# A nanobody against a DUF5615 domain

The target is a DUF5615 domain-containing protein from Halobacteriales.

Target sequence: MRIIVDENVSDAVVNAVRAAGHELELVRDAYGTGTDDTEIESRAGEDARAVLTHDDDFLGLDAPHAPVLFMPDDSPSVARVASAINRMEDNGIDLTDGEFFVPDGWA

Starting nanobody: QVQLVESGGGLVQAGDSLRLSCAASGRDLSNYEMGWFRQAPGKERERVASISGDGGSTDYADSVKGRFTISRDNAKRTLYLQMNTLKPEDTAVYYCAAIDDYYKLYWGQGTQVTVSS

Structure prediction before any mutation:
Amino acid sequence: MRIIVDENVSDAVVNAVRAAGHELELVRDAYGTGTDDTEIESRAGEDARAVLTHDDDFLGLDAPHAPVLFMPDDSPSVARVASAINRMEDNGIDLTDGEFFVPDGWA
Amino acid sequence: QVQLVESGGGLVQAGDSLRLSCAASGRDLSNYEMGWFRQAPGKERERVASISGDGGSTDYADSVKGRFTISRDNAKRTLYLQMNTLKPEDTAVYYCAAIDDYYKLYWGQGTQVTVSS
Repeated sequence: MRIIVDENVSDAVVNAVRAAGHELELVRDAYGTGTDDTEIESRAGEDARAVLTHDDDFLGLDAPHAPVLFMPDDSPSVARVASAINRMEDNGIDLTDGEFFVPDGWA
Repeated sequence: QVQLVESGGGLVQAGDSLRLSCAASGRDLSNYEMGWFRQAPGKERERVASISGDGGSTDYADSVKGRFTISRDNAKRTLYLQMNTLKPEDTAVYYCAAIDDYYKLYWGQGTQVTVSS
């Protein structure tokens, strides 16, 4: 999966998801430091990338929008985040205009 | 193809109670986590309450804890939000939501709740 990672996501999550075989790039490296949420979402959609974030400003967007991988827990199990993303990809889940609560839904 | 339809919104006075319902159609929802979100004018959509598929686990935003109660009746495919001691700050569009086995969030269209002082 190709993923843009919001600046608030820990290096541990980034490293685990990247080690699981996903293409991750940080917002600061791809788009520049201080890129706002609207621009992040727009550019990710143009690049066919999902947005990995803790920021609930990405919820409730009008279609079309880039897929959003939202992490409600600020300190999630990094292995479970990577496993959830792998499970979605392995099952061919359609990400189009989706919002996904990883790794455990609301709990 | 989960479809969620909210009802029970309206105009009430501060201190009143109101019960929201969310009718779910399509699939058996007993495995789906469900919840209520709200969005006030000019604000972000915020989580209000959530409930596990079997109804055994609930969670609430601090701003509503003790005043709101989430429940579900899986036989009727219905989610409820009992809102007691309503305040003007509770004025918002209330959205029903469900999360499937692959983490995907589904939204209802919303129902307006307006609390006047």

Residues are numbered sequentially along each chain, not by an antibody scheme. All structures and binding effects here are computed and would need testing at the bench.

The nanobody's CDR3 lies along a target strand, where the backbones of binder Y103 and L105 hydrogen-bond to target F101 and E99. Binder Y102 reaches a neighboring helix at target R87 and N91, while binder F37, S50, A97 and I99 gather around target W106. Each variant is made from, and compared with, the best design so far, called the working design.

## CDR3 and its surroundings

M34Y in CDR1 with L105A in CDR3 is predicted to strengthen binding. Alanine keeps the backbone bond to target E99 and touches target F101, but gives up leucine's packing against target E99 and W106. Binder W107 now reaches target F101, perhaps using the freed space. Position 34 only grazes the target with either residue, and neither mutation can be credited alone. Both enter the working design.

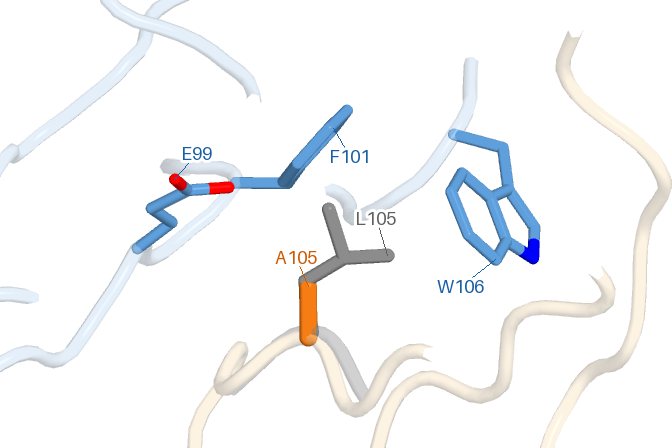
L105A near target E99, F101 and W106, with the old side chain gray, the new one orange and target residues blue. Each close-up shows one of several predicted models, with close polar atoms joined by dashes; the text goes by what most predictions agree on, which may be fewer bonds.

Y102H with A105L ranks far worse. The binder loses the tyrosine that rests on target R87, N91 and I93 and hydrogen-bonds to N91, and no reliable complex emerges. Since the starting design accommodates leucine at 105, histidine is the likelier culprit.

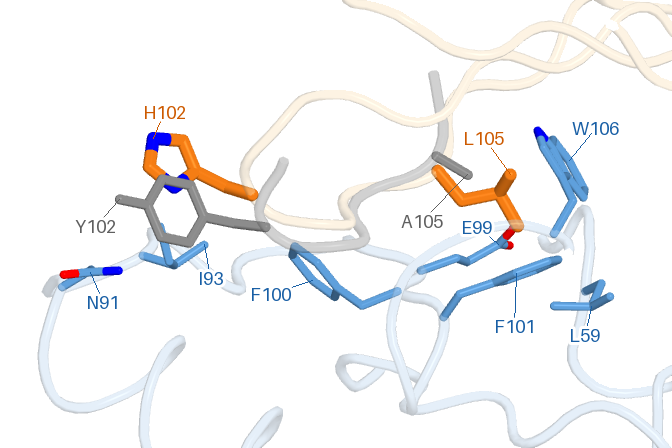
Y102H and A105L with target N91, I93, E99 and F101.

Y102R alone is a much poorer predicted binder. Its placement is uncertain, but exchanging an aromatic ring for a positive charge beside target R87 plausibly costs packing and adds repulsion.

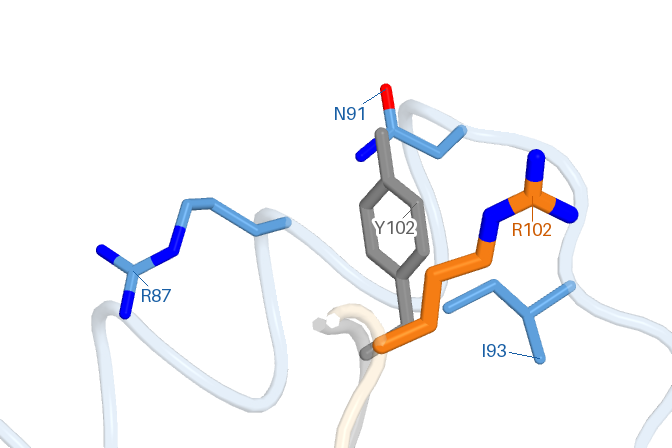
Y102R beside target R87, N91 and I93.

I99A, in CDR3, is expected to reduce affinity sharply. Isoleucine fills the space among target F101, G105 and W106. The variant has no dependable model, though a methyl group is probably too small to cover this hydrophobic patch.

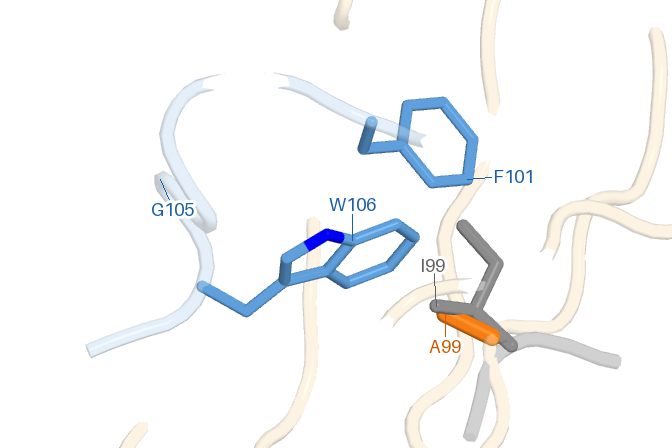
I99A with target F101, G105 and W106.

## Between the helix and the strand

D101Y with Y102F leaves predicted binding about the same, and the working design stands. Phenylalanine preserves the packing on target R87, N91 and I93 without the hydrogen bond to N91. At binder position 101, packing against target R87 replaces a backbone bond to it. The ring at 102 may matter more than its hydroxyl, unless the two mutations offset each other.

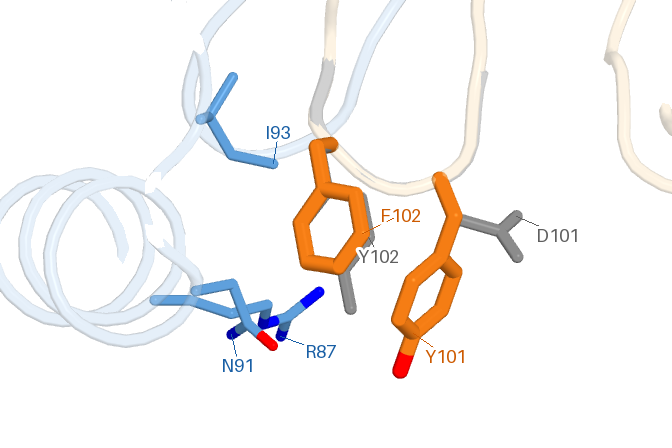
D101Y and Y102F near target R87, N91 and I93.

Y102D is predicted to weaken binding greatly. Aspartate forms a salt bridge with target R87 and still touches I93, but loses target N91, while neighboring binder Y103 stops packing on target F100 and F101. An exposed charge pair appears a poor substitute for a broad ring.

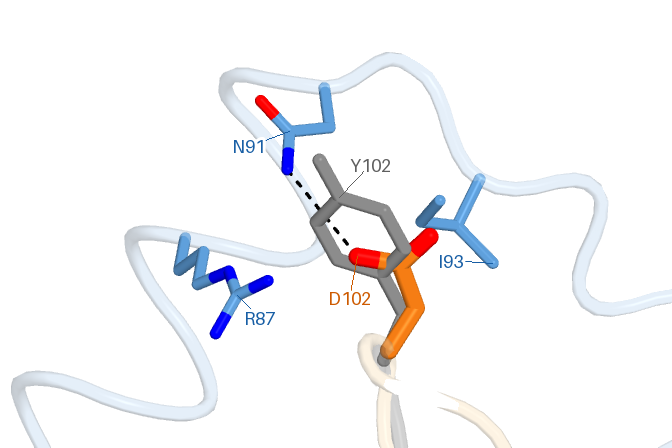
Y102D with target R87, N91 and I93.

Y102W with Y103E ranks worse. Tryptophan covers the same target residues as tyrosine, without the bond to N91. Glutamate keeps the backbone pairing at 103 and bonds to the backbone of target G105, but leaves target A84, M88, F100, V102 and P103. Placing a charge at this largely nonpolar site may contribute, although the mutations are not separated.

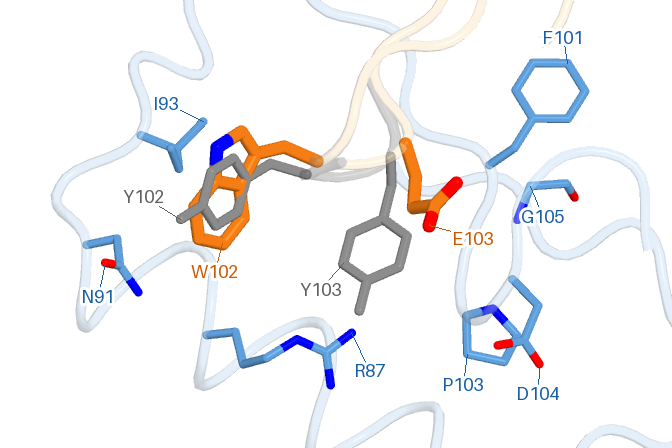
Y102W and Y103E with target R87, N91, F101 and G105.

Y103V with K104V is expected to reduce affinity substantially. The pair shortens the tyrosine spanning the target helix and strand, along with the lysine lying on target F100. With no trustworthy binding geometry, this variant cannot show which mutation is responsible.

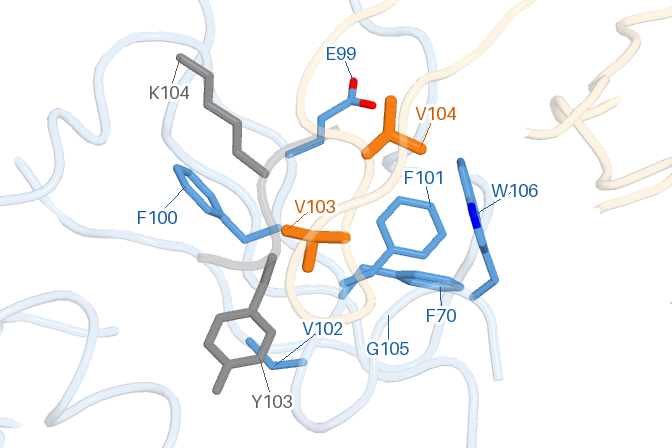
Y103V and K104V laid onto the earlier design's pose, with target F100, F101 and V102.

## Around target F101 and W106

Y34F with A105R is a far poorer predicted binder. The complex is too uncertain to read. Position 34 has little contact to lose, so suspicion falls on the long, charged arginine replacing alanine against target F101.

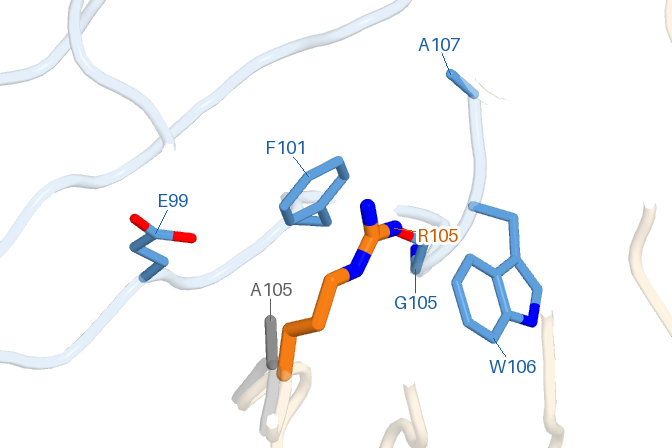
A105R near target E99, F101 and W106.

A105E by itself also ranks much worse. No convincing arrangement is found, but glutamate would sit between the ring of target F101 and the like charge of target E99. Together with the arginine result, this suggests that the site disfavors long side chains of either charge.

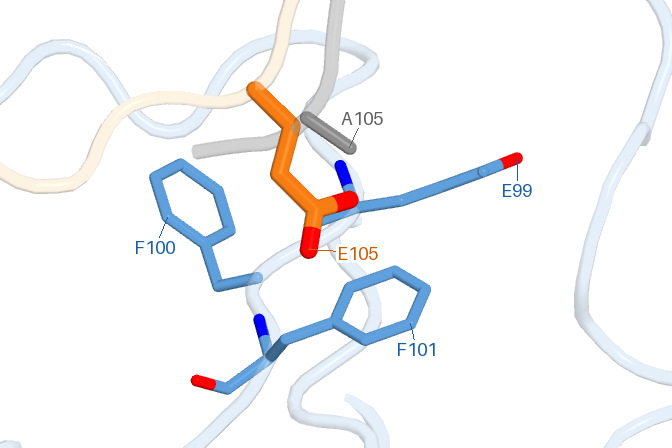
A105E laid onto the earlier design's pose, with target E99, F100 and F101.

G35A in CDR1 with D101Q in CDR3 is expected to enhance affinity. The added methyl group packs against target W106, which glycine hardly reaches. Glutamine retains the backbone bond to target R87 while removing a charge near an acidic target. Either could help, and both join the working design.

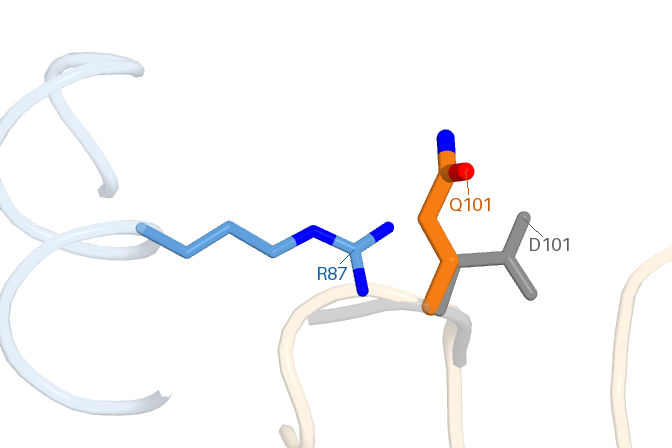
D101Q beside target R87.

## Along the target strand

K104R leaves predicted affinity essentially unchanged and is not kept. Arginine lies on target F100 as lysine does and adds a salt bridge to target D97. That bridge may gain little because water competes for exposed charges.

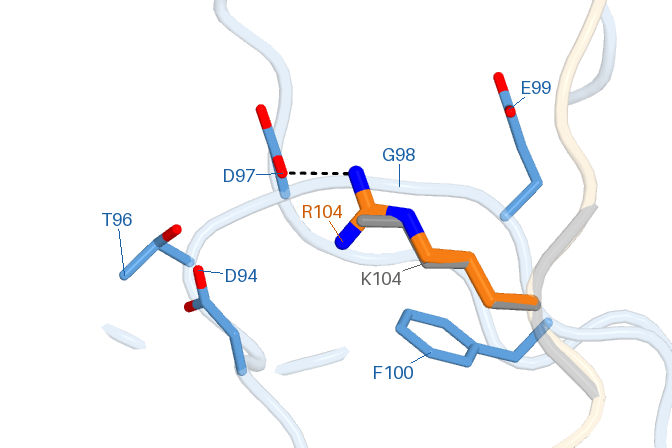
K104R with target D94, D97 and F100.

E33M in CDR1 with K104F is predicted to weaken binding severely. Before mutation, binder E33 makes a backbone hydrogen bond with target W106 and K104 rests on target F100. The new contacts cannot be assigned with confidence. Losing a positive charge near target D94 and D97 is one possible cause, but E33M may share the blame.

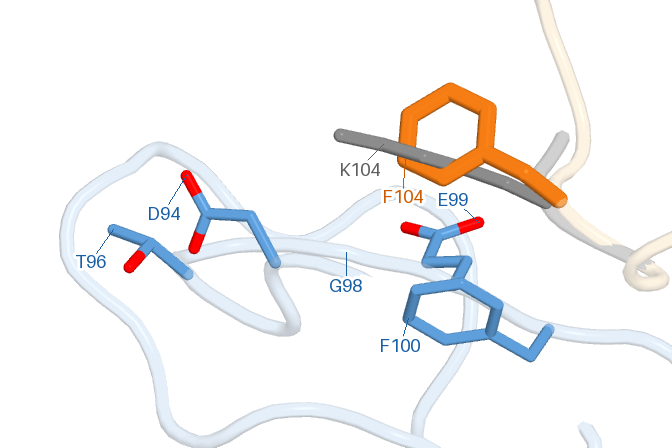
K104F near target D94, E99 and F100.

Y102L with Y103I is a poorer predicted binder. Leucine touches only target I93, abandoning R87 and N91, and binder Q101 loses its bond to target R87. Isoleucine keeps the strand pairing and much of the nonpolar packing at 103. The reduced hold on the helix seems the likelier cost.

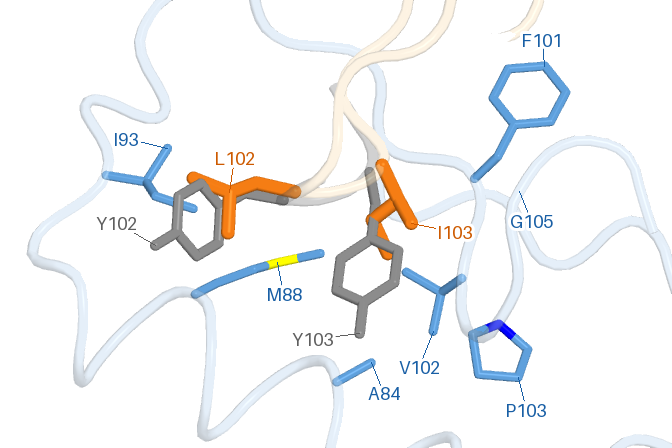
Y102L and Y103I with target M88, I93, F101 and V102.

I99R with Q101G ranks far worse. The model offers no secure contacts. Arginine would bring a charge between target F101 and W106, and glycine could loosen the binder loop near target R87.

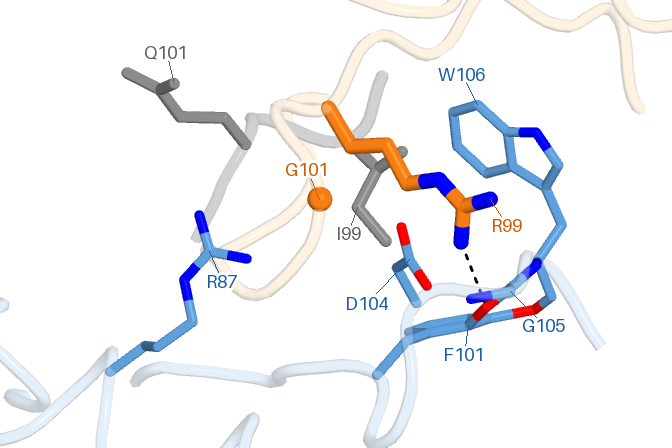
I99R and Q101G with target R87, F101 and W106.

I99M with K104Y is expected to reduce affinity markedly. Again the binding geometry is unresolved. Flexible methionine may fit against target F101 and W106 less snugly than branched isoleucine, while tyrosine removes the positive charge over target F100.

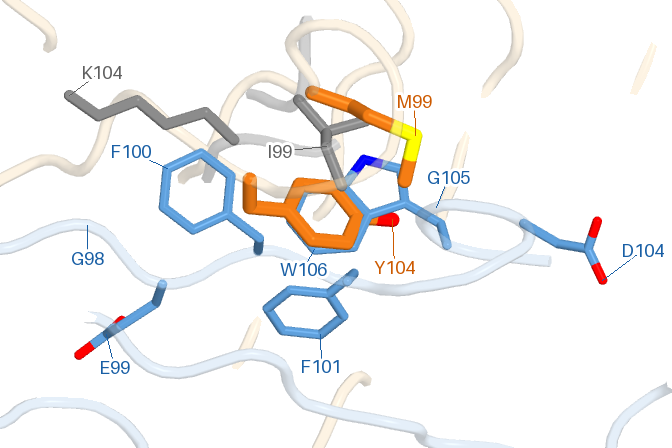
I99M and K104Y laid onto the earlier design's pose, with target F100, F101 and W106.

Q101D with A105S is predicted to weaken binding considerably. The backbone bonds to target R87 and E99 survive, and serine adds a hydrogen bond to the E99 backbone, although binder Y103 loses contact with target F100. These modest shifts do not explain so large a drop, especially as earlier working designs carry aspartate at 101.

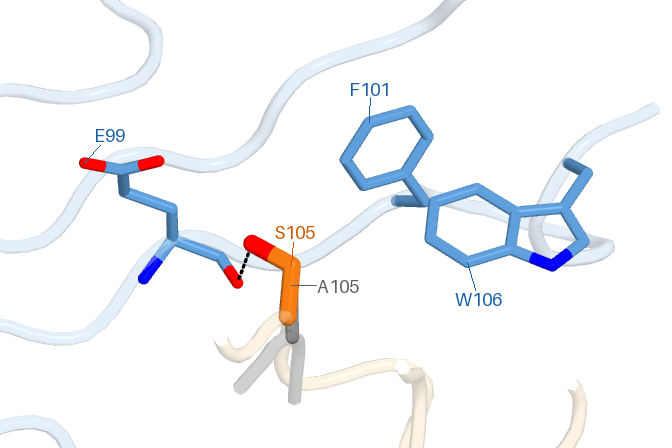
A105S with target E99, F101 and W106.

Y103V on its own ranks better and is carried forward. Valine gives up target A84, M88, F100 and P103, keeps the backbone pairing with F101, and packs on F101, V102, D104 and G105. Binder K104 gains a hydrogen bond to the backbone of target D94, and binder A105 reaches target W106. A compact residue suited to strands may let CDR3 settle closer. The result also points to K104V as the liability in the earlier double-valine variant, though the background has since changed.

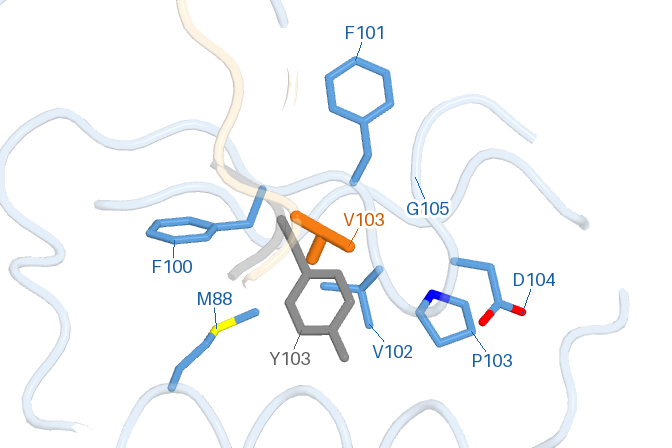
Y103V with target M88, F101, V102, D104 and G105.

## The interface as a whole

The best design carries M34Y, G35A, D101Q, Y103V and L105A. It ranks far better than the starting nanobody, and its interface is modelled with confidence.

Final nanobody: QVQLVESGGGLVQAGDSLRLSCAASGRDLSNYEYAWFRQAPGKERERVASISGDGGSTDYADSVKGRFTISRDNAKRTLYLQMNTLKPEDTAVYYCAAIDQYVKAYWGQGTQVTVSS

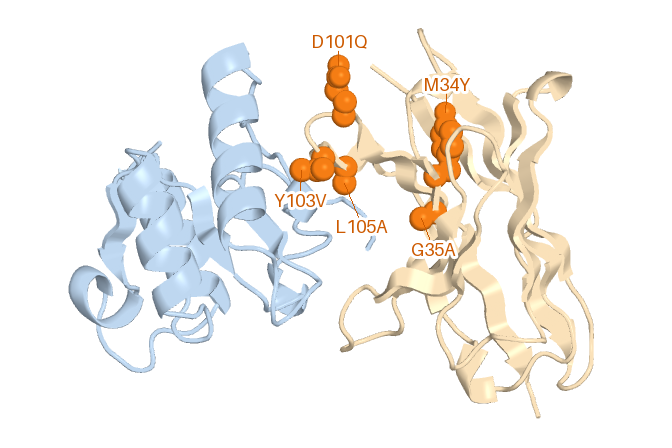
The final complex, with the target pale blue, the binder pale orange and side chains that differ from the start as orange spheres.

The predictions favor a CDR3 that pairs with the target strand through the backbones of binder positions 103 and 105. Compact nonpolar side chains suit both: valine at 103 and, on less direct evidence, alanine at 105. Target F101 and W106 call for a hydrophobic cover, supplied by binder I99 with A35, F37, A97 and W107.

Against target R87, N91 and I93, the predictions favor tyrosine at binder position 102, with phenylalanine a possible substitute. Position 104 appears to suit lysine or arginine, whose long chain can lie on target F100 with its charge near acidic residues.

The clearest things to avoid are a charge at binder position 102, a long charged residue at 105 and shrinking I99 to alanine. Uncharged replacements at 104 also fare badly, though only paired mutations test them. Added salt bridges bring no predicted gain here, so close packing around the paired backbones is the better guide.